Researcher: A phenylalanine on a loop of heart fatty acid-binding protein marks the site, alongside a neighbouring helix. That protein is our target, and the binder is a nanobody, numbered sequentially rather than by an antibody scheme.

The target sequence is: MADAFAGTWKLVDSKNFDDYMKSIGVGFATRQVASMTKPTTIIEINGDTIILKTQSTFKNTEISFKLGVELDKTTADDRKVKSTVTLDGGKLVHVQKWDGQETKLVRELVDGKLILTLTHNNVVCTRTYEKEA

The starting nanobody is: AVQLQASGGGFVQPGGSLRLSCAASGFTVKKLSVGWFRQAPGKEREFVSAILESTGKPYYADSVKGRFTISRDNSKNTVYLQMNSLRAEDTATYYCAAWKLDDGGGPVEDQYWGQGTQVTVSS

Modelled complex:
Amino acid sequence: MADAFAGTWKLVDSKNFDDYMKSIGVGFATRQVASMTKPTTIIEINGDTIILKTQSTFKNTEISFKLGVELDKTTADDRKVKSTVTLDGGKLVHVQKWDGQETKLVRELVDGKLILTLTHNNVVCTRTYEKEA
Amino acid sequence: AVQLQASGGGFVQPGGSLRLSCAASGFTVKKLSVGWFRQAPGKEREFVSAILESTGKPYYADSVKGRFTISRDNSKNTVYLQMNSLRAEDTATYYCAAWKLDDGGGPVEDQYWGQGTQVTVSS
Repeated sequence: MADAFAGTWKLVDSKNFDDYMKSIGVGFATRQVASMTKPTTIIEINGDTIILKTQSTFKNTEISFKLGVELDKTTADDRKVKSTVTLDGGKLVHVQKWDGQETKLVRELVDGKLILTLTHNNVVCTRTYEKEA
Repeated sequence: AVQLQASGGGFVQPGGSLRLSCAASGFTVKKLSVGWFRQAPGKEREFVSAILESTGKPYYADSVKGRFTISRDNSKNTVYLQMNSLRAEDTATYYCAAWKLDDGGGPVEDQYWGQGTQVTVSS
């Protein structure tokens, strides 16, 4: 159930994020600053609509989507992409496609933690979030 | 053309202070992230401090928090880095940079770098 993802989640661990950002084309100055931040992810569920907010001292963003419904968006790294989010095997699977490329953002719950796995061109980044008390 | 002119470097004893200036032309400093990176010999260039265009707020690397202060003077189109309580490990060439951070900062072909100014902290 997508409802299990609802909550406020703080980043507590990040592995290989710089290489992931390089792979999707994020520039050096931005990668340096982004690697210093520990964002909060807020997931809200309203019926079949999911609202995903990212908050940091860096920038705040918000997207709203329905499972299985493709949408157009401009990413935080300024790509114009088509995004689809599905629930597959208890995981939130977010696929972004642009210019013949694809990246996956997979969220899963493991032992009460939110694990975000970012994949592009064989580069894998893992970011771990804990629920805010 | 976008140009960044860094100045204010020099030799200073540990515990001393310096103020770096980054004078900008060809853009308004409020419209881009503007800040400072440094590079010691044999090391990779690293972030020091910036005022980000997305928030207008200063950010600092952990190694300089509480010792360095970044500020912006829009009337002079200039960004300053006040460096206090300087240590030997702050010795580096300091570069002023400007870039667009908006929306994740995609491919940053609009990164602009000034010439470096040398800061040497030694007894």

How do they meet?

Modeller: Every structure and change in binding here is computed, not measured. That phenylalanine, target Phe58, lies against binder Leu52 and Tyr59 from CDR2 and Leu101 from CDR3. The nanobody's framework residues Phe37, Phe47 and Trp113 cover the target helix from Phe28 to Met36. Each round is compared with the current lead, initially this design.

Researcher: Would p.Trp99Arg, p.Leu101Phe and p.Gly106Val together change how it binds?

Modeller: Yes, it is predicted to bind more weakly. In the lead, Trp99 rests on target Ala29, Leu101 touches target Thr30 and Phe58, and Gly106 has no lasting partner. The variant cannot be placed reliably. A charge on a nonpolar patch may hurt, but the three effects cannot be separated.

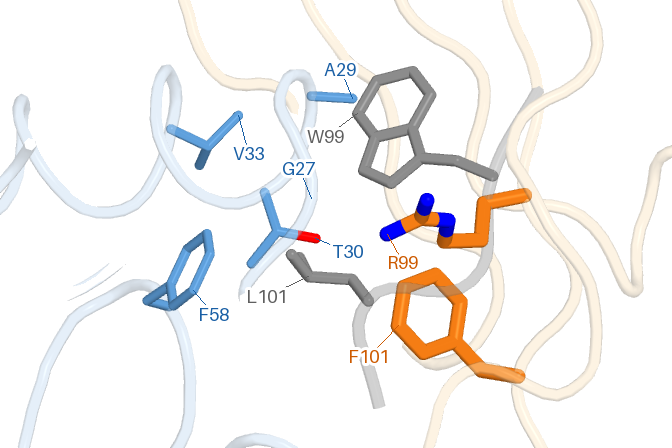
Binder p.Leu101Phe and p.Trp99Arg on the earlier pose near target Ala29, Thr30 and Phe58, with old side chains gray, new ones orange and target residues blue. The close-ups each come from a single predicted structure, whose polar contacts are dashed; the text follows the consensus of the predictions, so the two can differ.

Researcher: Is there any binding benefit from p.Leu52Asn?

Modeller: None, it is a predicted liability. Leu52 sits against target Val33 and Phe58, and with asparagine no dependable arrangement emerges. A polar amide probably suits those greasy neighbours poorly.

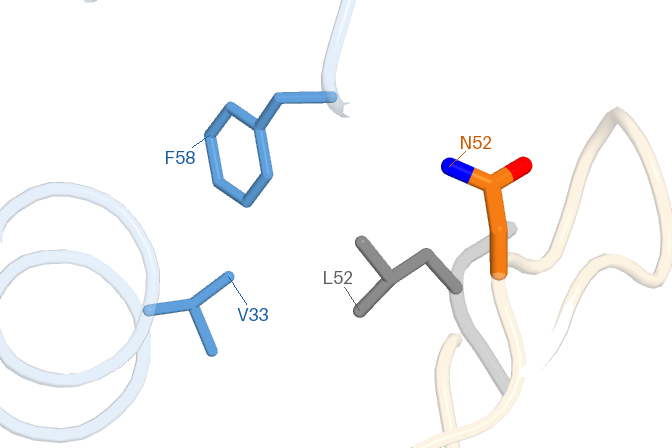
Binder p.Leu52Asn laid onto the earlier pose, beside target Val33 and Phe58.

Researcher: Does p.Ser54Ile improve binding?

Modeller: No, the prediction is a regression. Ser54 in CDR2 hydrogen-bonds to the backbone of target Phe58. Isoleucine has no hydroxyl to do that, a plausible cause, though the variant's placement is uncertain.

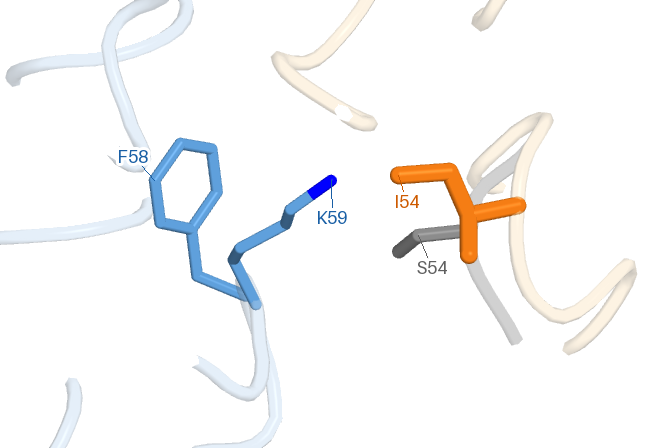
Binder p.Ser54Ile with target Phe58 and Lys59.

Researcher: Should p.Gln111Trp count as a gain-of-binding mutation?

Modeller: No, it is expected to lose binding. Gln111 in CDR3 hydrogen-bonds to the backbone of target Ala29, near the start of the helix. Tryptophan yields no convincing complex, perhaps because its rigid bulk cannot fit where the flexible amide does.

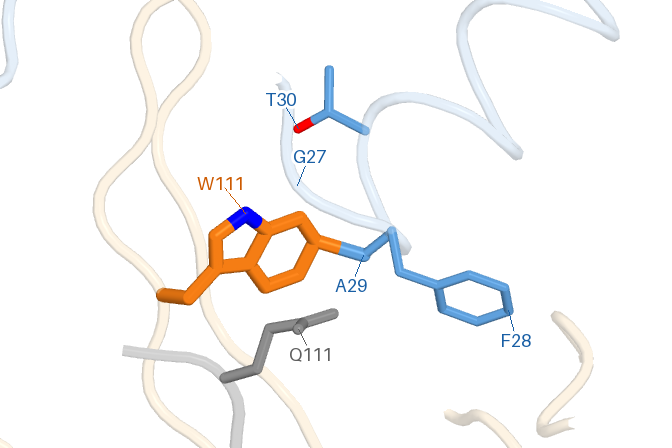
Binder p.Gln111Trp with target Gly27 through Thr30.

Researcher: Does p.Trp99Tyr leave affinity intact?

Modeller: No, predicted affinity drops. Tyrosine is still aromatic, but it may cover target Ala29 less well than the broader tryptophan. Without a trustworthy structure, that remains a guess.

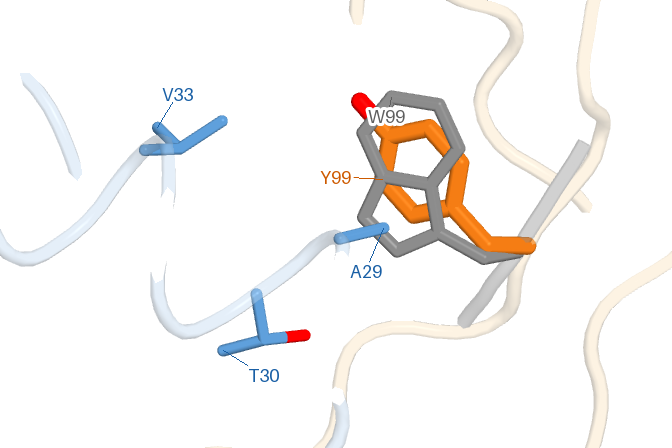
Binder p.Trp99Tyr laid onto the earlier pose, near target Ala29, Thr30 and Val33.

Researcher: Would the nanobody bind any differently with p.Tyr59Met?

Modeller: No, essentially no differently in the prediction. Tyr59 touches target Thr57 and Phe58 and hydrogen-bonds to the Thr57 backbone. Methionine instead lies against target Val33, Met36 and Thr37, while binder Thr55 picks up a bond to that backbone. The exchanges seem to balance, and the starting design stays the lead.

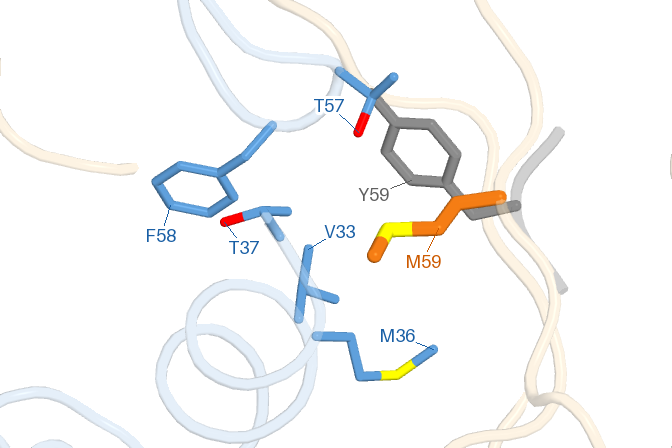
Binder p.Tyr59Met among target Val33, Met36, Thr37, Thr57 and Phe58.

Researcher: Any binding benefit from p.Gly105Tyr?

Modeller: Yes, a large predicted benefit, making this the current lead. The CDR3 glycine has no stable contact. Tyrosine reaches target Phe17, Leu105, Leu116, Leu118 and Arg127, hydrogen-bonds to Arg127 and Tyr129, and bonds through its backbone to target Gln96. A ring with a polar tip seems well suited to this mixed pocket. Binder Trp99, Leu101 and Pro107 also gain packing.

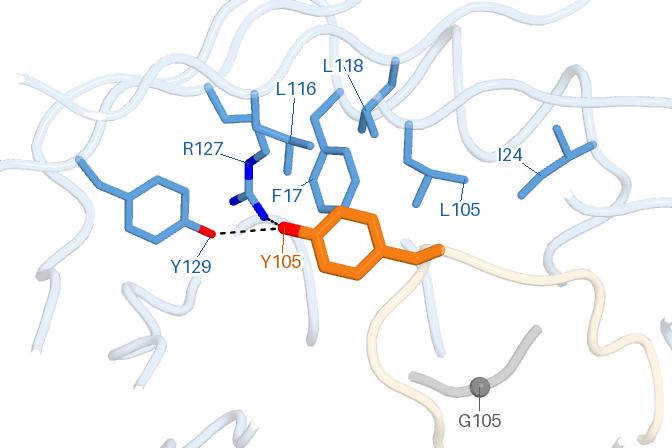
Binder p.Gly105Tyr, with the old binder laid onto the new pose, near target Phe17, Leu116, Arg127 and Tyr129.

Researcher: Is combining p.Ser54Trp, p.Trp99Leu and p.Asp102Thr an improvement?

Modeller: No, a large computed regression. Position 54 loses its bond to the target Phe58 backbone, Leu99 keeps target Ala29 but not Thr30, and Thr102 only grazes target Lys59, with which Asp102 forms a salt bridge. Binder Phe47 also loses its bond to target Gln32. Any of these could contribute.

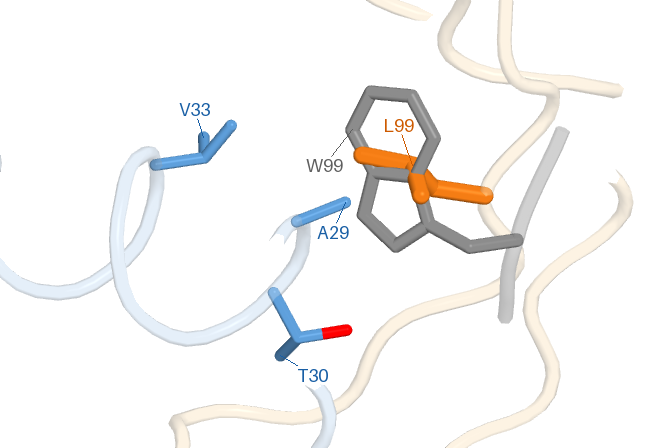
Binder p.Trp99Leu with target Ala29, Thr30 and Val33.

Researcher: Is p.Tyr105Asp a gain-of-binding variant?

Modeller: No, predicted binding falls sharply, and no reliable pose remains. Aspartate removes the ring that lies against target Phe17 and the pocket's leucines, and burying a charge among them is probably costly.

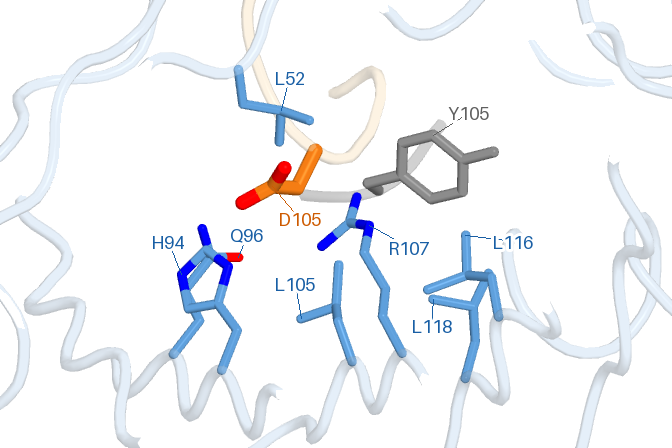
Binder p.Tyr105Asp with target Gln96, Leu105, Arg107, Leu116 and Leu118.

Researcher: Does affinity survive p.Tyr59Phe?

Modeller: Yes, modelled affinity is intact. In this lead, Tyr59 only brushes target Met36, Thr37 and Thr57. Phenylalanine settles against target Val33 and Met36, while binder Trp99 loses touch with target Thr30. The hydroxyl looks dispensable, but with no gain the lead keeps tyrosine.

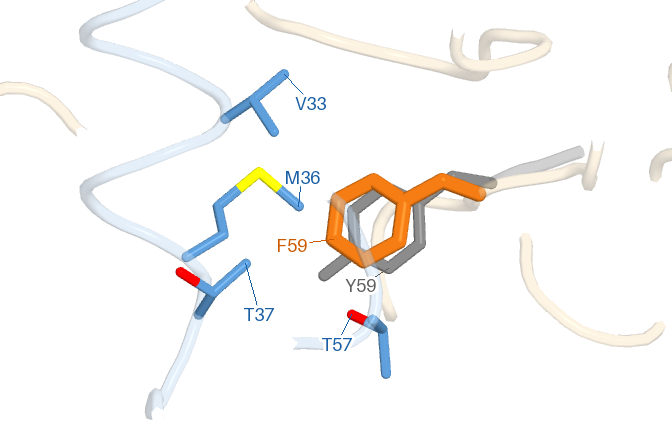
Binder p.Tyr59Phe with target Val33, Met36, Thr37 and Thr57.

Researcher: Would p.Gly104Val, p.Tyr105Lys and p.Pro107Trp together alter binding?

Modeller: Yes, it is predicted to be far weaker. In the lead, Gly104 skims target residues including Phe17 and Met21, Tyr105 occupies the pocket, and Pro107 meets target Arg79, Val81 and Trp98. The variant finds no settled position. Losing tyrosine may matter, but replacing glycine and proline could also reshape the loop.

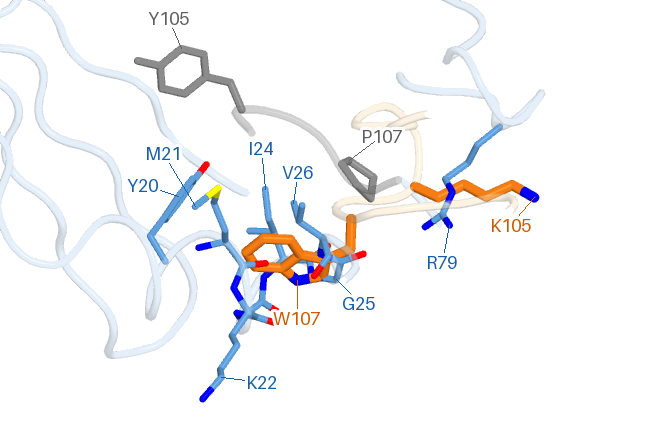
Binder p.Tyr105Lys and p.Pro107Trp laid onto the earlier pose, near target Tyr20 through Val26 and Arg79.

Researcher: Does p.Trp99Phe bring any benefit?

Modeller: None, it is a computed liability. Phenylalanine keeps target Ala29 and Thr30 and adds Val33, but the nanobody shifts. Binder Phe47 loses its bond to target Gln32, and binder Ser54 and Tyr105 lose packing against target Lys59 and Arg127, respectively. Those distant losses may outweigh the local gain.

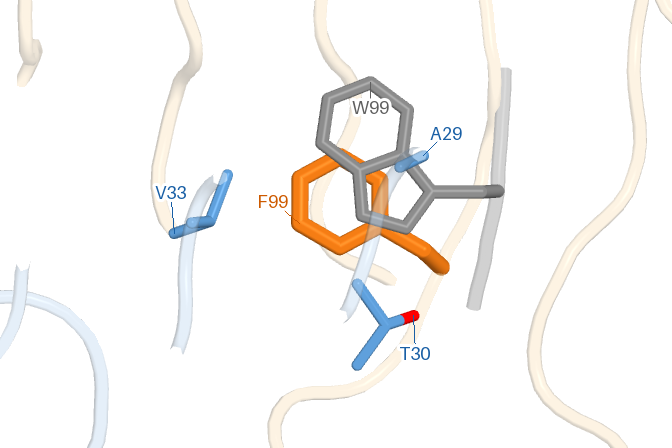
Binder p.Trp99Phe with target Ala29, Thr30 and Val33.

Researcher: Does p.Trp99Phe with p.Asp102Phe and p.Val108Asp represent an improvement?

Modeller: Yes, a predicted improvement, and all three enter the current lead. The pose shifts, with Phe99 on target Ala29 and Val33. Position 102 trades its salt bridge to target Lys59 for a hydrophobic cluster of target Phe17, Met21, Ile24, Val26 and Ala34. At 108, a backbone bond moves from target Gly27 to Gly25, and packing against target Thr30 and Asp77 gives way to a hydrogen bond with Thr30 and a like charge near Asp77. Binder Glu53 and Lys100 gain salt bridges to target Lys59 and Asp77, respectively. Since p.Trp99Phe alone hurts, the gain presumably needs one or both companions, but neither is isolated.

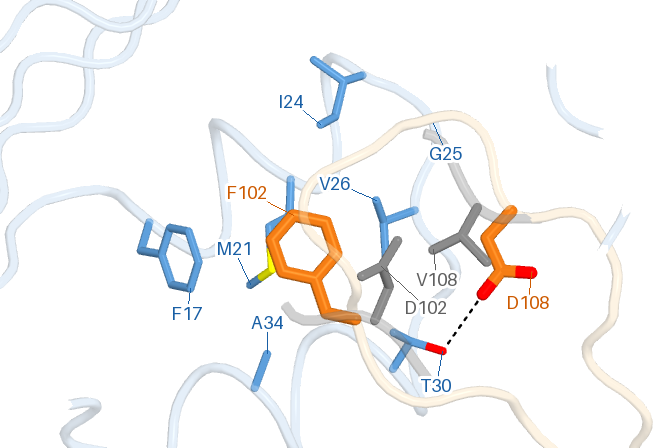
Binder p.Asp102Phe and p.Val108Asp with target Phe17, Met21, Ile24, Gly25 and Thr30.

Researcher: Should p.Tyr105Asp, p.Glu109Phe and p.Gln111Glu together be considered a gain?

Modeller: No, the variant loses predicted binding. In the lead's shifted pose, Tyr105 lies against target Lys73, Thr75, Val81 and Gln96. Aspartate keeps less packing, although it bridges to Lys73 and bonds to Gln96. Position 109 goes from no steady partner to brushing target Asp77, and Glu111 still bonds to the start of the helix. Binder Lys100 and Asp103 lose their salt bridges to target Asp77 and Arg79. No single mutation can be blamed.

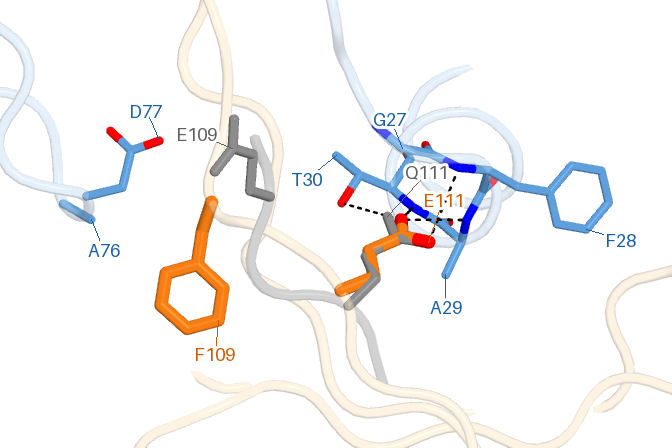
Binder p.Gln111Glu and p.Glu109Phe with target Gly27 through Thr30, Ala76 and Asp77.

Researcher: Do p.Tyr59Asp, p.Phe102Leu and p.Asp103Gly leave affinity intact?

Modeller: No, expected affinity drops steeply, and the nanobody moves. Asp59 makes only glancing contact where tyrosine meets target Met36 and Phe58. Leu102 leaves the hydrophobic cluster for target Lys59. Gly103 sheds a like charge near target Asp77, but also the bridge to Arg79. The salt bridges from binder Glu53 and Lys100 go too, so the damage may be shared.

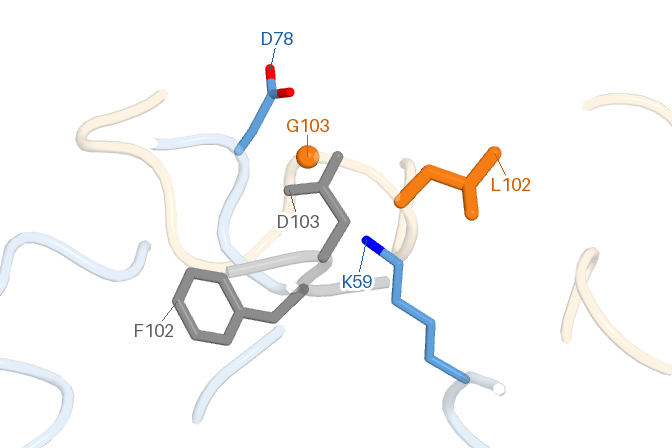
Binder p.Phe102Leu and p.Asp103Gly, with the old binder laid onto the new pose, near target Lys59 and Asp78.

Researcher: Would binding differ with p.Leu52Tyr, p.Tyr59Leu and p.Gln111His?

Modeller: Yes, it is modelled as weaker. Tyr52 keeps target Phe58 and adds Lys59, while Leu59 keeps Phe58 but loses target Met36. His111 merely touches target Gly27, whereas glutamine hydrogen-bonds to the backbone of Gly27, Phe28 and Ala29 and to Thr30. That loss is a plausible cause, though binder Phe47, Glu53 and Ser54 also lose polar contacts.

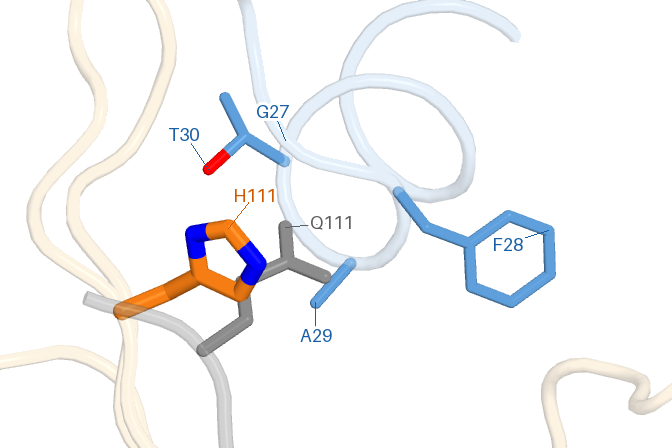
Binder p.Gln111His with target Gly27 through Thr30.

Researcher: Any binding benefit from p.Phe99Met?

Modeller: None, it is a large predicted liability. Methionine touches the same target residues, Ala29 and Val33, so local contacts do not explain it. The pose shifts, giving binder Asp108 and Glu109 new contacts, but binder Phe47 loses its links to target Gln32 and Val33, and Glu53 loses its salt bridge. A rigid ring may help set the nanobody's orientation.

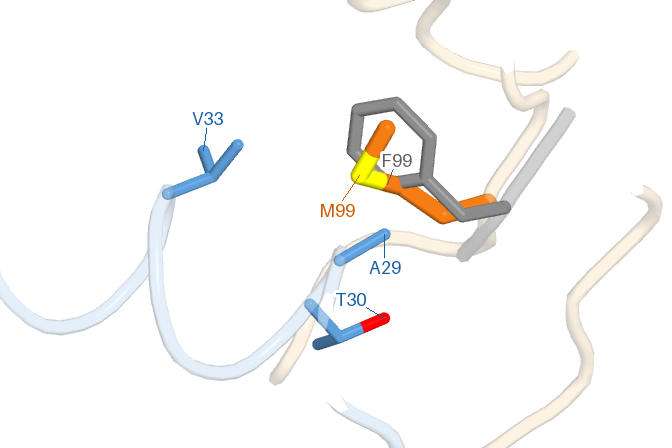
Binder p.Phe99Met with target Ala29, Thr30 and Val33.

Researcher: Which design comes out best overall?

Modeller: The one carrying p.Trp99Phe, p.Asp102Phe, p.Gly105Tyr and p.Val108Asp, all in CDR3. It is predicted to bind far better than the start, with moderate confidence in its interface.

Its sequence is: AVQLQASGGGFVQPGGSLRLSCAASGFTVKKLSVGWFRQAPGKEREFVSAILESTGKPYYADSVKGRFTISRDNSKNTVYLQMNSLRAEDTATYYCAAFKLFDGYGPDEDQYWGQGTQVTVSS

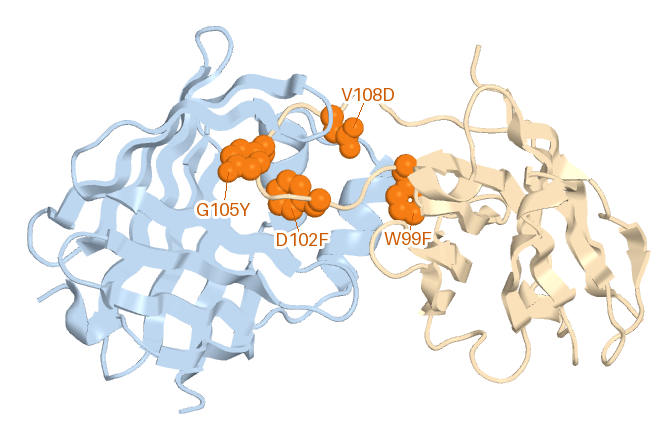
The whole final complex, with the target pale blue, the binder pale orange and side chains that differ from the start as orange spheres.

Researcher: What does this target want from a binder?

Modeller: The predictions favor aromatic CDR3 side chains reaching its hydrophobic surfaces. Binder Tyr105 has the clearest support, although its partners depend on the pose. Phe102 suits the cluster around target Phe17 and Met21, but its evidence comes only from combinations. Binder position 99 prefers tryptophan in the earlier loop, and phenylalanine over methionine in the later one.

Around these, they favor framework aromatics on the helix, nonpolar Leu52 against target Phe58, and Ser54 and Gln111 bonding to target backbone. Salt bridges to target Lys59, Asp77 and Arg79 appear to help. Binder position 59 tolerates methionine or phenylalanine without gain. What they advise avoiding is a charge at binder position 105, a small polar residue at 52, bulky replacements at 54 or 111, and swaps at 99 that preserve local packing while unsettling the rest of the interface.